# A helical minibinder against a small secreted Nectriaceae protein

The surface covered by the binder runs from the target's largely nonpolar N-terminal helix, across an exposed strand, to loops that mix hydrophobic and acidic side chains. The target is a small secreted protein from the fungal family Nectriaceae, or possibly one domain of it. The binder has 83 residues and meets this surface with two helices.

Target sequence: MQSNILALFATMVAMTNAVSIHVCTGKEFSEECTDVVFAVTDCGVLPFNDGISSFKLNGYTCSFYTDKECGGQTATFYADERNLREGTWNDQFTTVKCA

Starting binder: QLSQLSPSQRRQFNQLYPQATSPELQAFQRQLQAIRRYARRQGKGASPKKRKKRRDMEELTRAQQARLDQLIAQQIISILLAQ

The two are predicted to dock like this:
Amino acid sequence: MQSNILALFATMVAMTNAVSIHVCTGKEFSEECTDVVFAVTDCGVLPFNDGISSFKLNGYTCSFYTDKECGGQTATFYADERNLREGTWNDQFTTVKCA
Amino acid sequence: QLSQLSPSQRRQFNQLYPQATSPELQAFQRQLQAIRRYARRQGKGASPKKRKKRRDMEELTRAQQARLDQLIAQQIISILLAQ
Repeated sequence: MQSNILALFATMVAMTNAVSIHVCTGKEFSEECTDVVFAVTDCGVLPFNDGISSFKLNGYTCSFYTDKECGGQTATFYADERNLREGTWNDQFTTVKCA
Repeated sequence: QLSQLSPSQRRQFNQLYPQATSPELQAFQRQLQAIRRYARRQGKGASPKKRKKRRDMEELTRAQQARLDQLIAQQIISILLAQ
């Protein structure tokens, strides 16, 4: 069996189905940070409930939502956000959807 | 689902599925830990309301993992059936 080919195939399947973004409670990717993993185009739960001030999108376009289950008000980001504290969205986001 | 696969295809699935899902396992564990750590910091976690909110977030995070696992399985099955 071609073990390294199977491992590469398995990795491709994982990468095409999963989103991974990096979220932090402080500005400029500081304070508490974690990666958030969820299915592509699904609604993901943010672990720092209403406490996020910066994030790295890792090449995804993401819509963040103020209510659970991707409800409420939304804002779409096309690039990393270094400081939500300069705007009205700081500490407002509960869920996220990325593509 | 799996019932659509031949015995040979099912063996391939059993080889591929654990490899495809293993990269996410640690990430989901870290997400659950982050929920617990942040909840302790924000309110001691003792109040009934905060304990319920934390448990709801953990439940939703586990549902995220299950949903991702399901999509991975469906994609592997689809690819095997296309051969």

Every structure and effect on binding described here is a computed prediction, plausible but unmeasured. Each variant is made from, and compared with, the best design so far, called the baseline.

## Variant 1: A20G + F28L + R37M + Y38I

All four replacements lie in the binder's first helix. A20 rests on target A10, F28 on target V37, and Y38 on target T25 and F48, while R37 grazes target E32.

The combination is expected to hurt binding severely, and no reliable pose emerges. Losing two aromatic rings and adding a helix-weakening glycine could each contribute. The starting design remains the baseline.

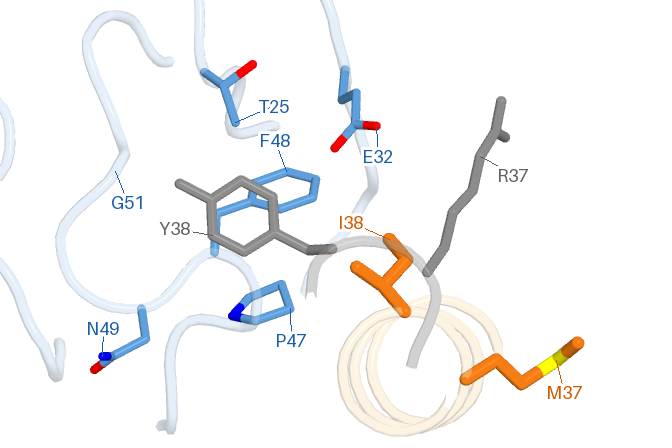
Y38I and R37M are overlaid on the baseline pose near target T25, E32 and F48, with old side chains gray, new ones orange and target residues blue. The close-ups each come from a single predicted structure, whose polar contacts are dashed; the text counts only contacts that most of the models share.

## Variant 2: Y38R + Q75K

Binder Y38 covers target T25 and F48. In the second helix, Q75 lies against target V13 and hydrogen-bonds to target N17.

This pair is also expected to hurt badly and is discarded. The binder cannot be placed with confidence, perhaps because flexible, charged side chains suit these partly nonpolar sites poorly.

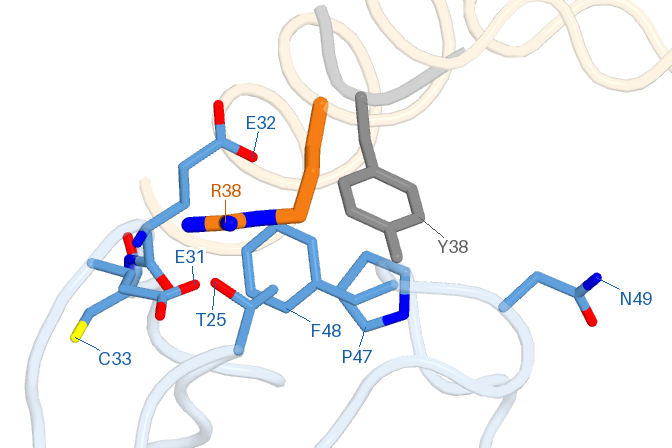
Y38R is overlaid on the baseline pose near target T25, P47 and F48.

## Variant 3: Q15R + E24F + L60M + I72A

Binder Q15 brushes target L6, and E24 has no stable partner. L60 packs against target V45, and I72 against target V13 and N17.

The set is expected to help and becomes the baseline. F24 now packs on target A14 and M15, M60 keeps V45, A72 only skims A14 and N17, and R15 makes no lasting contact. Binder L16, L68 and L71 gain target A7, F38 and N17, respectively, while A20 loosens from target A10. Exchanging an acid for a ring beside a nonpolar helix is a plausible source of the gain, though the four effects cannot be separated.

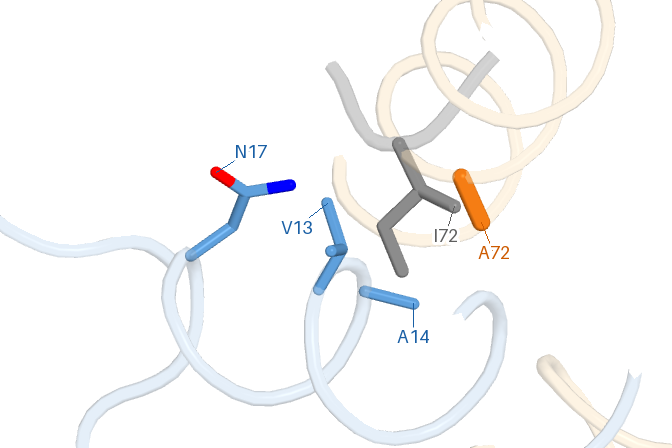
I72A is shown beside target V13, A14 and N17.

## Variant 4: Q12L + A20H + F28I + R67N

Binder Q12 lightly touches target L6, and A20 sits close to target A10, T11 and A14. F28 covers target V37, and R67 forms a salt bridge with target D42.

These replacements are expected to hurt greatly, leaving no credible pose, and none is kept. Histidine may crowd the target helix, isoleucine lacks the ring's reach, and asparagine cannot supply the charge pair.

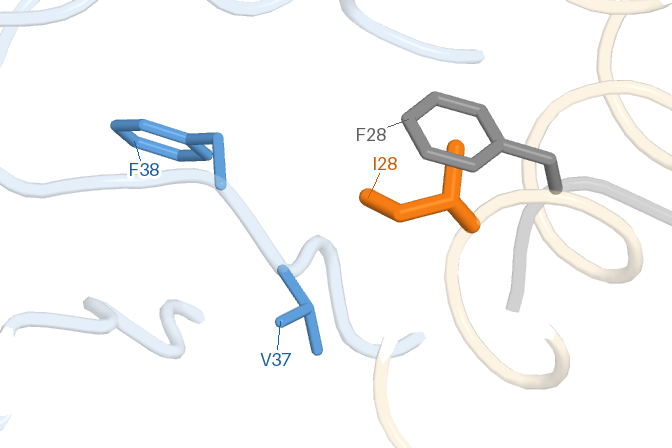
F28I is shown with target V37 and F38.

## Variant 5: Y38R + R41K

The binder's Y38 packs on target T25 and F48, and nearby R41 pairs with target E32.

The change is expected to hurt, so the baseline stands. K41 preserves the salt bridge, whereas R38 retains F48 but loses T25. The missing ring is therefore the likelier cause.

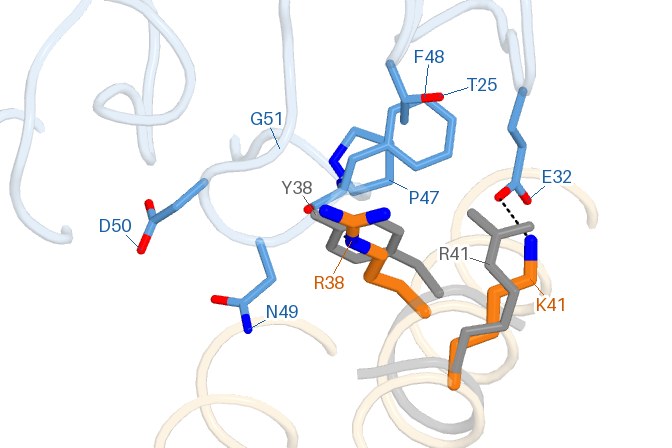
Y38R and R41K are shown near target T25, E32 and F48.

## Variant 6: Y17R + Q29R

Neither Y17 nor Q29, both in the binder's first helix, holds a steady contact with the target.

Binding is expected to stay about the same, and the pair is not adopted. Neither arginine finds a partner, which probably explains the indifference, although binder F24 adds target A18.

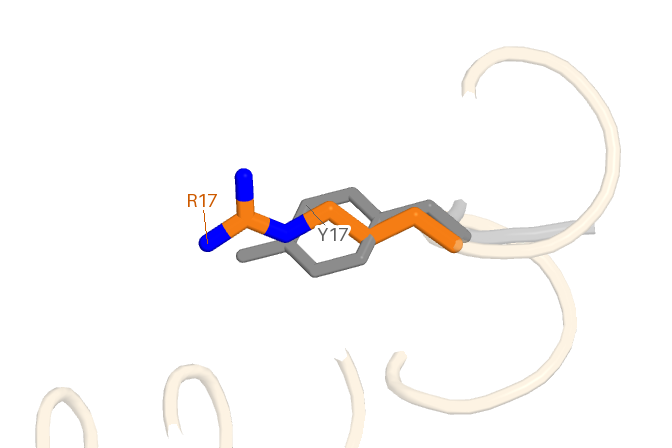
Y17R is shown, with no target residue close enough to draw.

## Variant 7: Q19S + Q75M + I79M + Q83E

Binder Q19 grazes target A7 and T11, and the terminal Q83 grazes target L6. Q75 meets target V13 and N17, while I79 packs on target F9 and A10.

Together they are expected to hurt considerably and are dropped. M75 keeps V13 without the hydrogen bond to N17, M79 keeps only F9, and S19 and E83 have no steady partners. Binder Q64 and L68 also lose target F38 and N17, respectively, suggesting a loosening along the second helix.

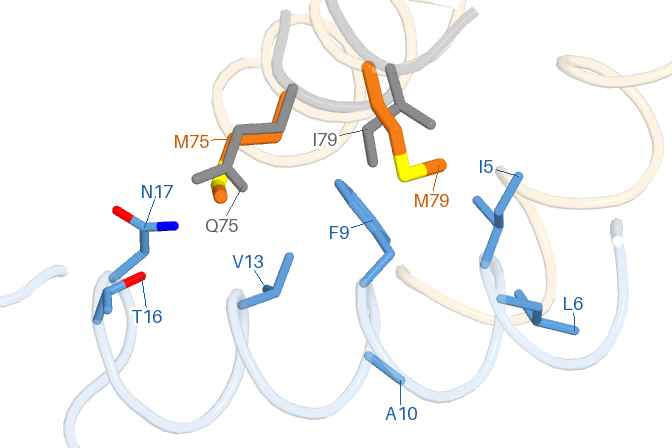
Q75M and I79M are shown along target F9, A10, V13 and N17.

## Variant 8: L16V + Y38V

Binder L16 packs on target L6 and A7. At the other end of the interface, Y38 spans target T25 and F48.

The two valines are expected to hurt and are not retained. V16 reaches only A7, and V38 only F48. Valine is hydrophobic but probably too short for these sites, and its branching near the backbone is unfavorable in helices.

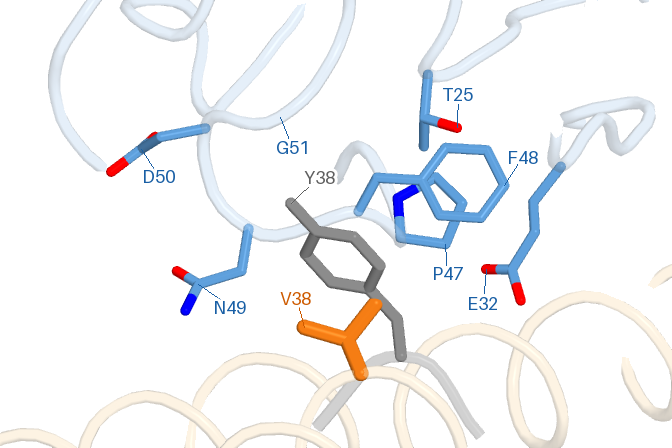
Y38V is shown near target T25, P47 and F48.

## Variant 9: L16Q + R37Y + K53R + L68F

Binder L16 contacts target L6 and A7, and R37 now pairs with target E32. K53 lies on target N49 and pairs with target D50, while L68 sits among target N17, A18, F38 and A39.

This variant is expected to hurt severely, and the baseline is unchanged. Without a dependable pose, blame is hard to assign. A polar residue at position 16 and the removal of the charge at 37 are both candidates.

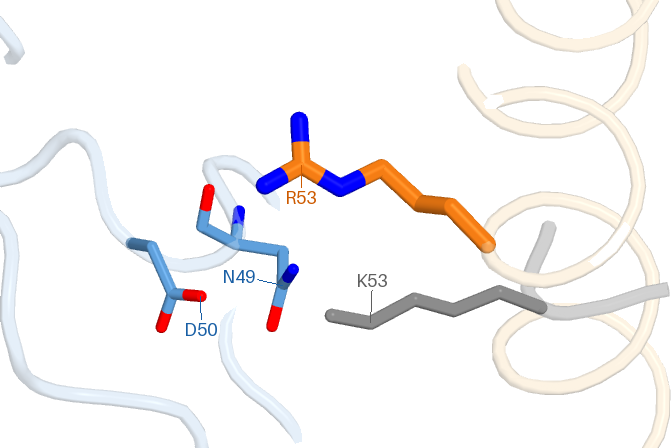
K53R is overlaid on the baseline pose beside target N49 and D50.

## Variant 10: Y17R + L25V

The binder's Y17 and L25 both lack stable target contacts.

No appreciable change in binding is expected, and the baseline stays. R17 and V25 likewise remain unengaged. Several contacts shift elsewhere, including loss of the hydrogen bond from binder Q75 to target N17, so that bond appears dispensable.

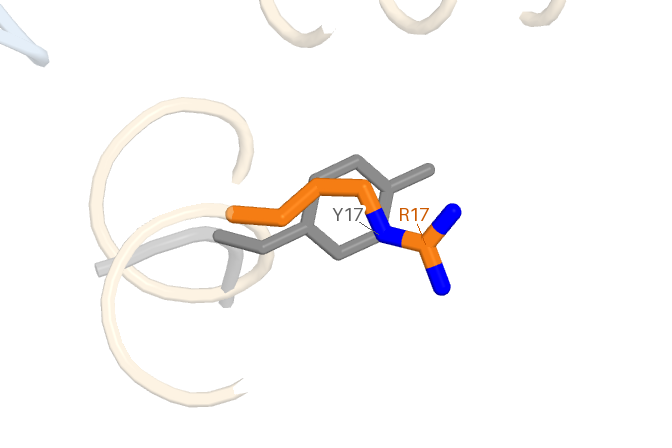
Y17R appears without any target residue in drawing range.

## Variant 11: R30E + K53M

Binder R30 just reaches target T34. K53 packs on target N49 and forms a salt bridge with target D50.

The pair is expected to make little difference and is set aside. E30 still brushes T34, while M53 gives up the bridge and only grazes N49. This charge pair may be worth little, as is common when water competes for both partners.

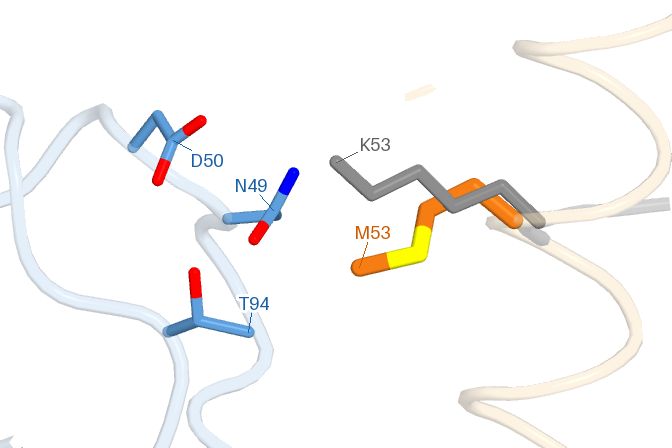
K53M is shown near target N49, D50 and T94.

## Variant 12: F24I + M57L + L68I + L71I

Binder F24 covers target A14 and M15, and M57 stretches across target V45, P47 and N49. L68 contacts target N17, A18, F38 and A39, and L71 also touches N17.

Although all four remain hydrophobic, the replacements are expected to hurt and are rejected. I24 loses A14, L57 loses N49, and I68 trades N17 and A18 for target V37. I71 keeps its partner. Shape and reach seem to matter beyond hydrophobicity alone.

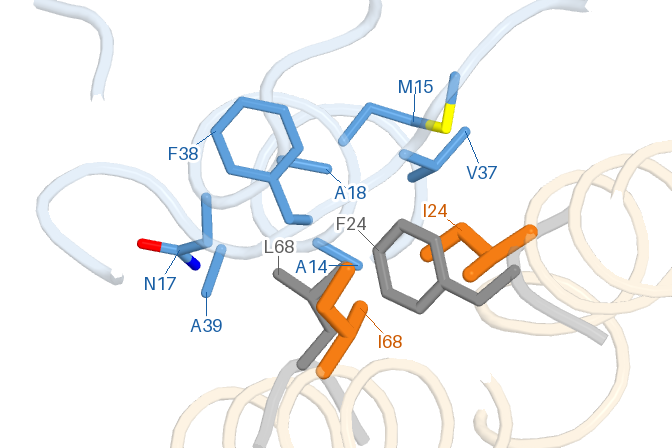
L68I and F24I are shown among target A14, M15, A18, V37 and F38.

## Variant 13: Q31L + I35M + K53N + L68W

Binder Q31 packs on target V36 and V37 and hydrogen-bonds to the V37 backbone. I35 rests on target P47, K53 engages target N49 and D50, and L68 lies between target N17, A18, F38 and A39.

The set is expected to hurt heavily, yields no trustworthy pose and is discarded. Leucine cannot reproduce the glutamine's hydrogen bond, and tryptophan may be too bulky at position 68.

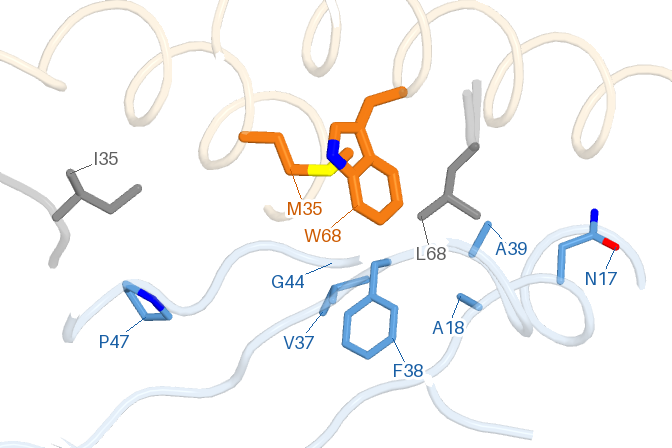
L68W and I35M are overlaid on the baseline pose near target A18, F38, A39 and P47.

## Variant 14: F24M + F28Q

These binder rings lie one helical turn apart, F24 on target A14 and M15 and F28 on target V37.

Replacing both is expected to hurt greatly, so both stay. No convincing pose is found. The rings probably form a continuous nonpolar patch across the target's helix and strand, which flexible methionine and polar glutamine fail to reproduce.

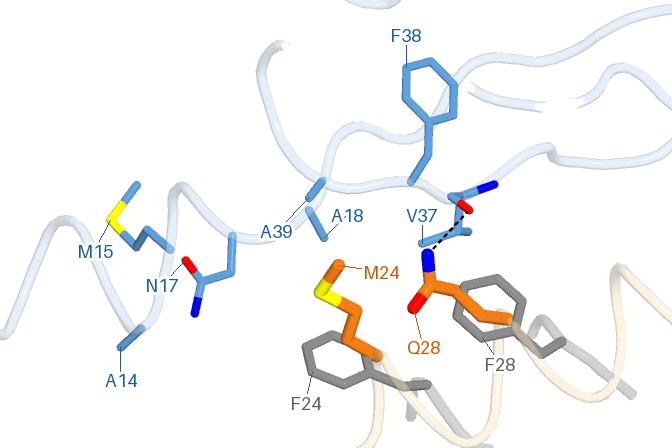
F24M and F28Q are shown near target A14, M15 and V37.

## Variant 15: L16F + A27V + R30Y + Y38N

Binder L16 touches target L6 and A7, A27 touches target V37, and R30 skims target T34. Y38 covers target T25 and F48.

The expected effect is to hurt binding substantially, and the baseline holds. V27 adds target D35, Y30 packs on T34, and Y30 and N38 hydrogen-bond to the backbone of target C33 and N49, respectively. However, F16 loses L6 and N38 loses T25. The new hydrogen bonds apparently do not repay the lost packing.

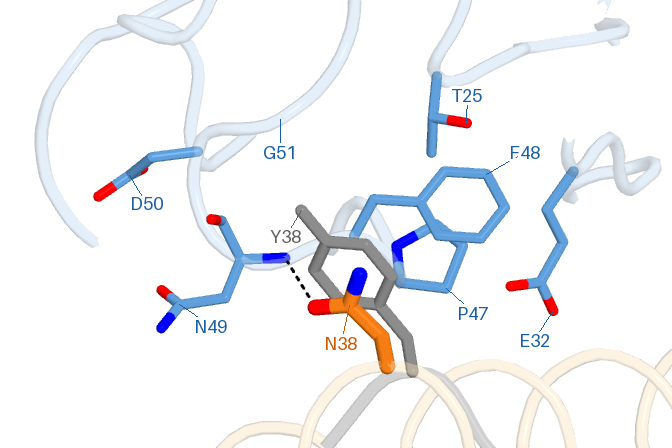
Y38N is shown near target T25, F48 and N49.

## Variant 16: L16Q + L80M

Both binder leucines face the start of the target helix, where L16 packs on L6 and A7 and L80 barely reaches L6.

This pair is expected to hurt sharply and is not kept. Neither new side chain holds a contact, and binder F24, A27 and L68 lose target A14, V37 and N17, respectively. Since L80 touched so little, the polar replacement of L16 is the stronger suspect.

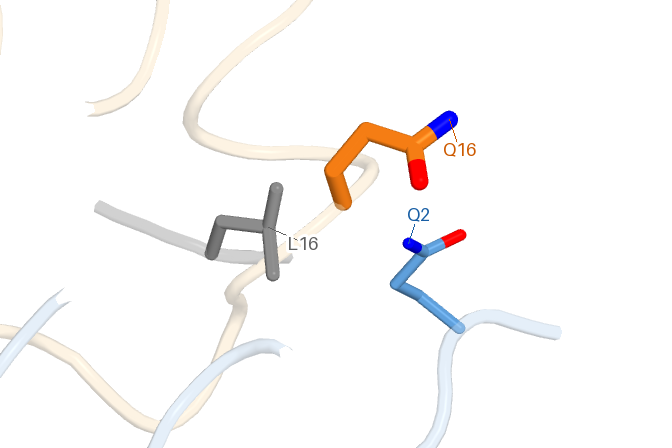
L16Q is shown near target Q2, with the old binder overlaid on the new pose.

## Variant 17: Q70E + Q75R

Binder Q70 has no steady partner, whereas Q75 packs on target V13 and hydrogen-bonds to target N17.

These replacements are expected to hurt, leaving the baseline in place. E70 remains unengaged, and R75 keeps V13 but not the hydrogen bond. Because variant 10 tolerates losing that bond, a poorer fit against the uncharged target helix is a likelier explanation.

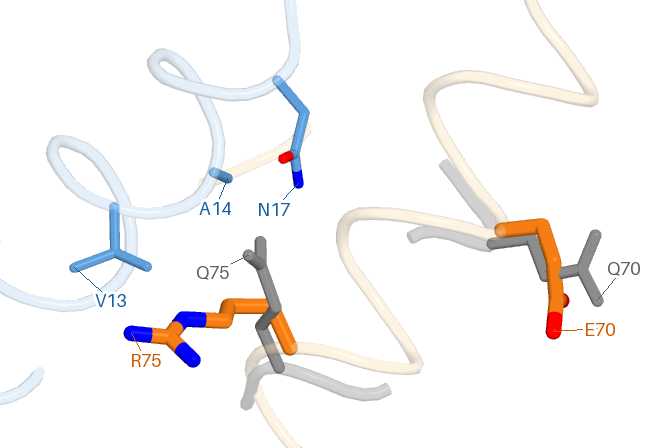
Q75R and Q70E are shown with target V13, A14 and N17.

## Variant 18: A27I + L68F

Binder A27 rests on target V37, and L68 contacts target N17, A18, F38 and A39.

The larger side chains are expected to help, and both are carried forward. I27 keeps V37, while F68 exchanges N17 for target A14 and M15 and retains its other partners. Binder L16 gains target S3, and A20 gains target A7 and a backbone hydrogen bond to T11. A few contacts lapse, including the Q75 hydrogen bond.

Fuller packing between the target's helix and strand probably explains the gain, though neither replacement is tested alone. L68F also occurs in variant 9, whose poor showing may therefore reflect its other replacements.

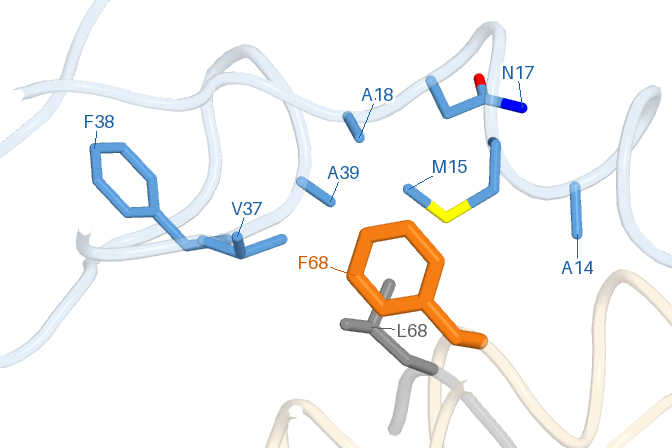
L68F is shown among target A14, M15, A18, F38 and A39.

## What the target wants from a binder

Variant 18 is the best design, combining Q15R + E24F + A27I + L60M + L68F + I72A. Its modelled interface is confident, and it is predicted to bind far better than the starting design.

Final binder: QLSQLSPSQRRQFNRLYPQATSPFLQIFQRQLQAIRRYARRQGKGASPKKRKKRRDMEEMTRAQQARFDQLAAQQIISILLAQ

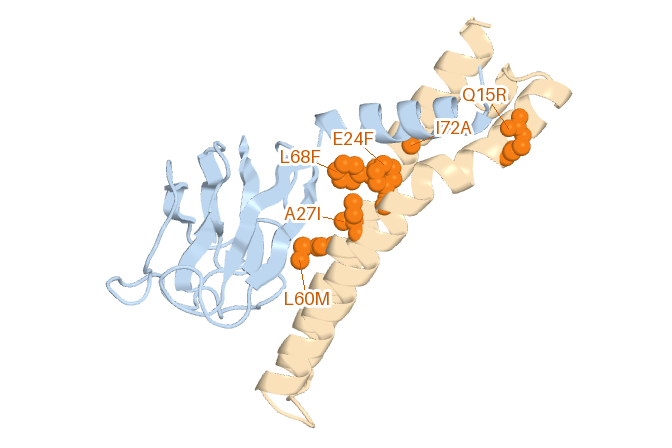
The final complex shows the target in pale blue, the binder in pale orange and side chains that differ from the start as orange spheres.

The predictions favor a hydrophobic center, with binder F24 and F68 on target A14 and M15, F68 also reaching target F38, and binder I27 and F28 on target V37. On the flanks they favor leucine at binder position 16 against target L6 and A7, tyrosine at 38 over target T25 and F48, and nonpolar I35, M57, M60 and I79 on target P47, V45 and F9. Every variant replacing L16, F28, Y38 or Q75 fares worse, although each also carries other replacements.

The favored design keeps binder Q31 bonded to the target strand's backbone, uncharged Q75 against the target helix, and R41 and R67 opposite target E32 and D42. Binder positions 17, 25, 29, 30 and 53 appear more forgiving. The predictions argue against shrinking the interface rings, putting polar or charged groups on the nonpolar patches, and giving up close packing for extra hydrogen bonds.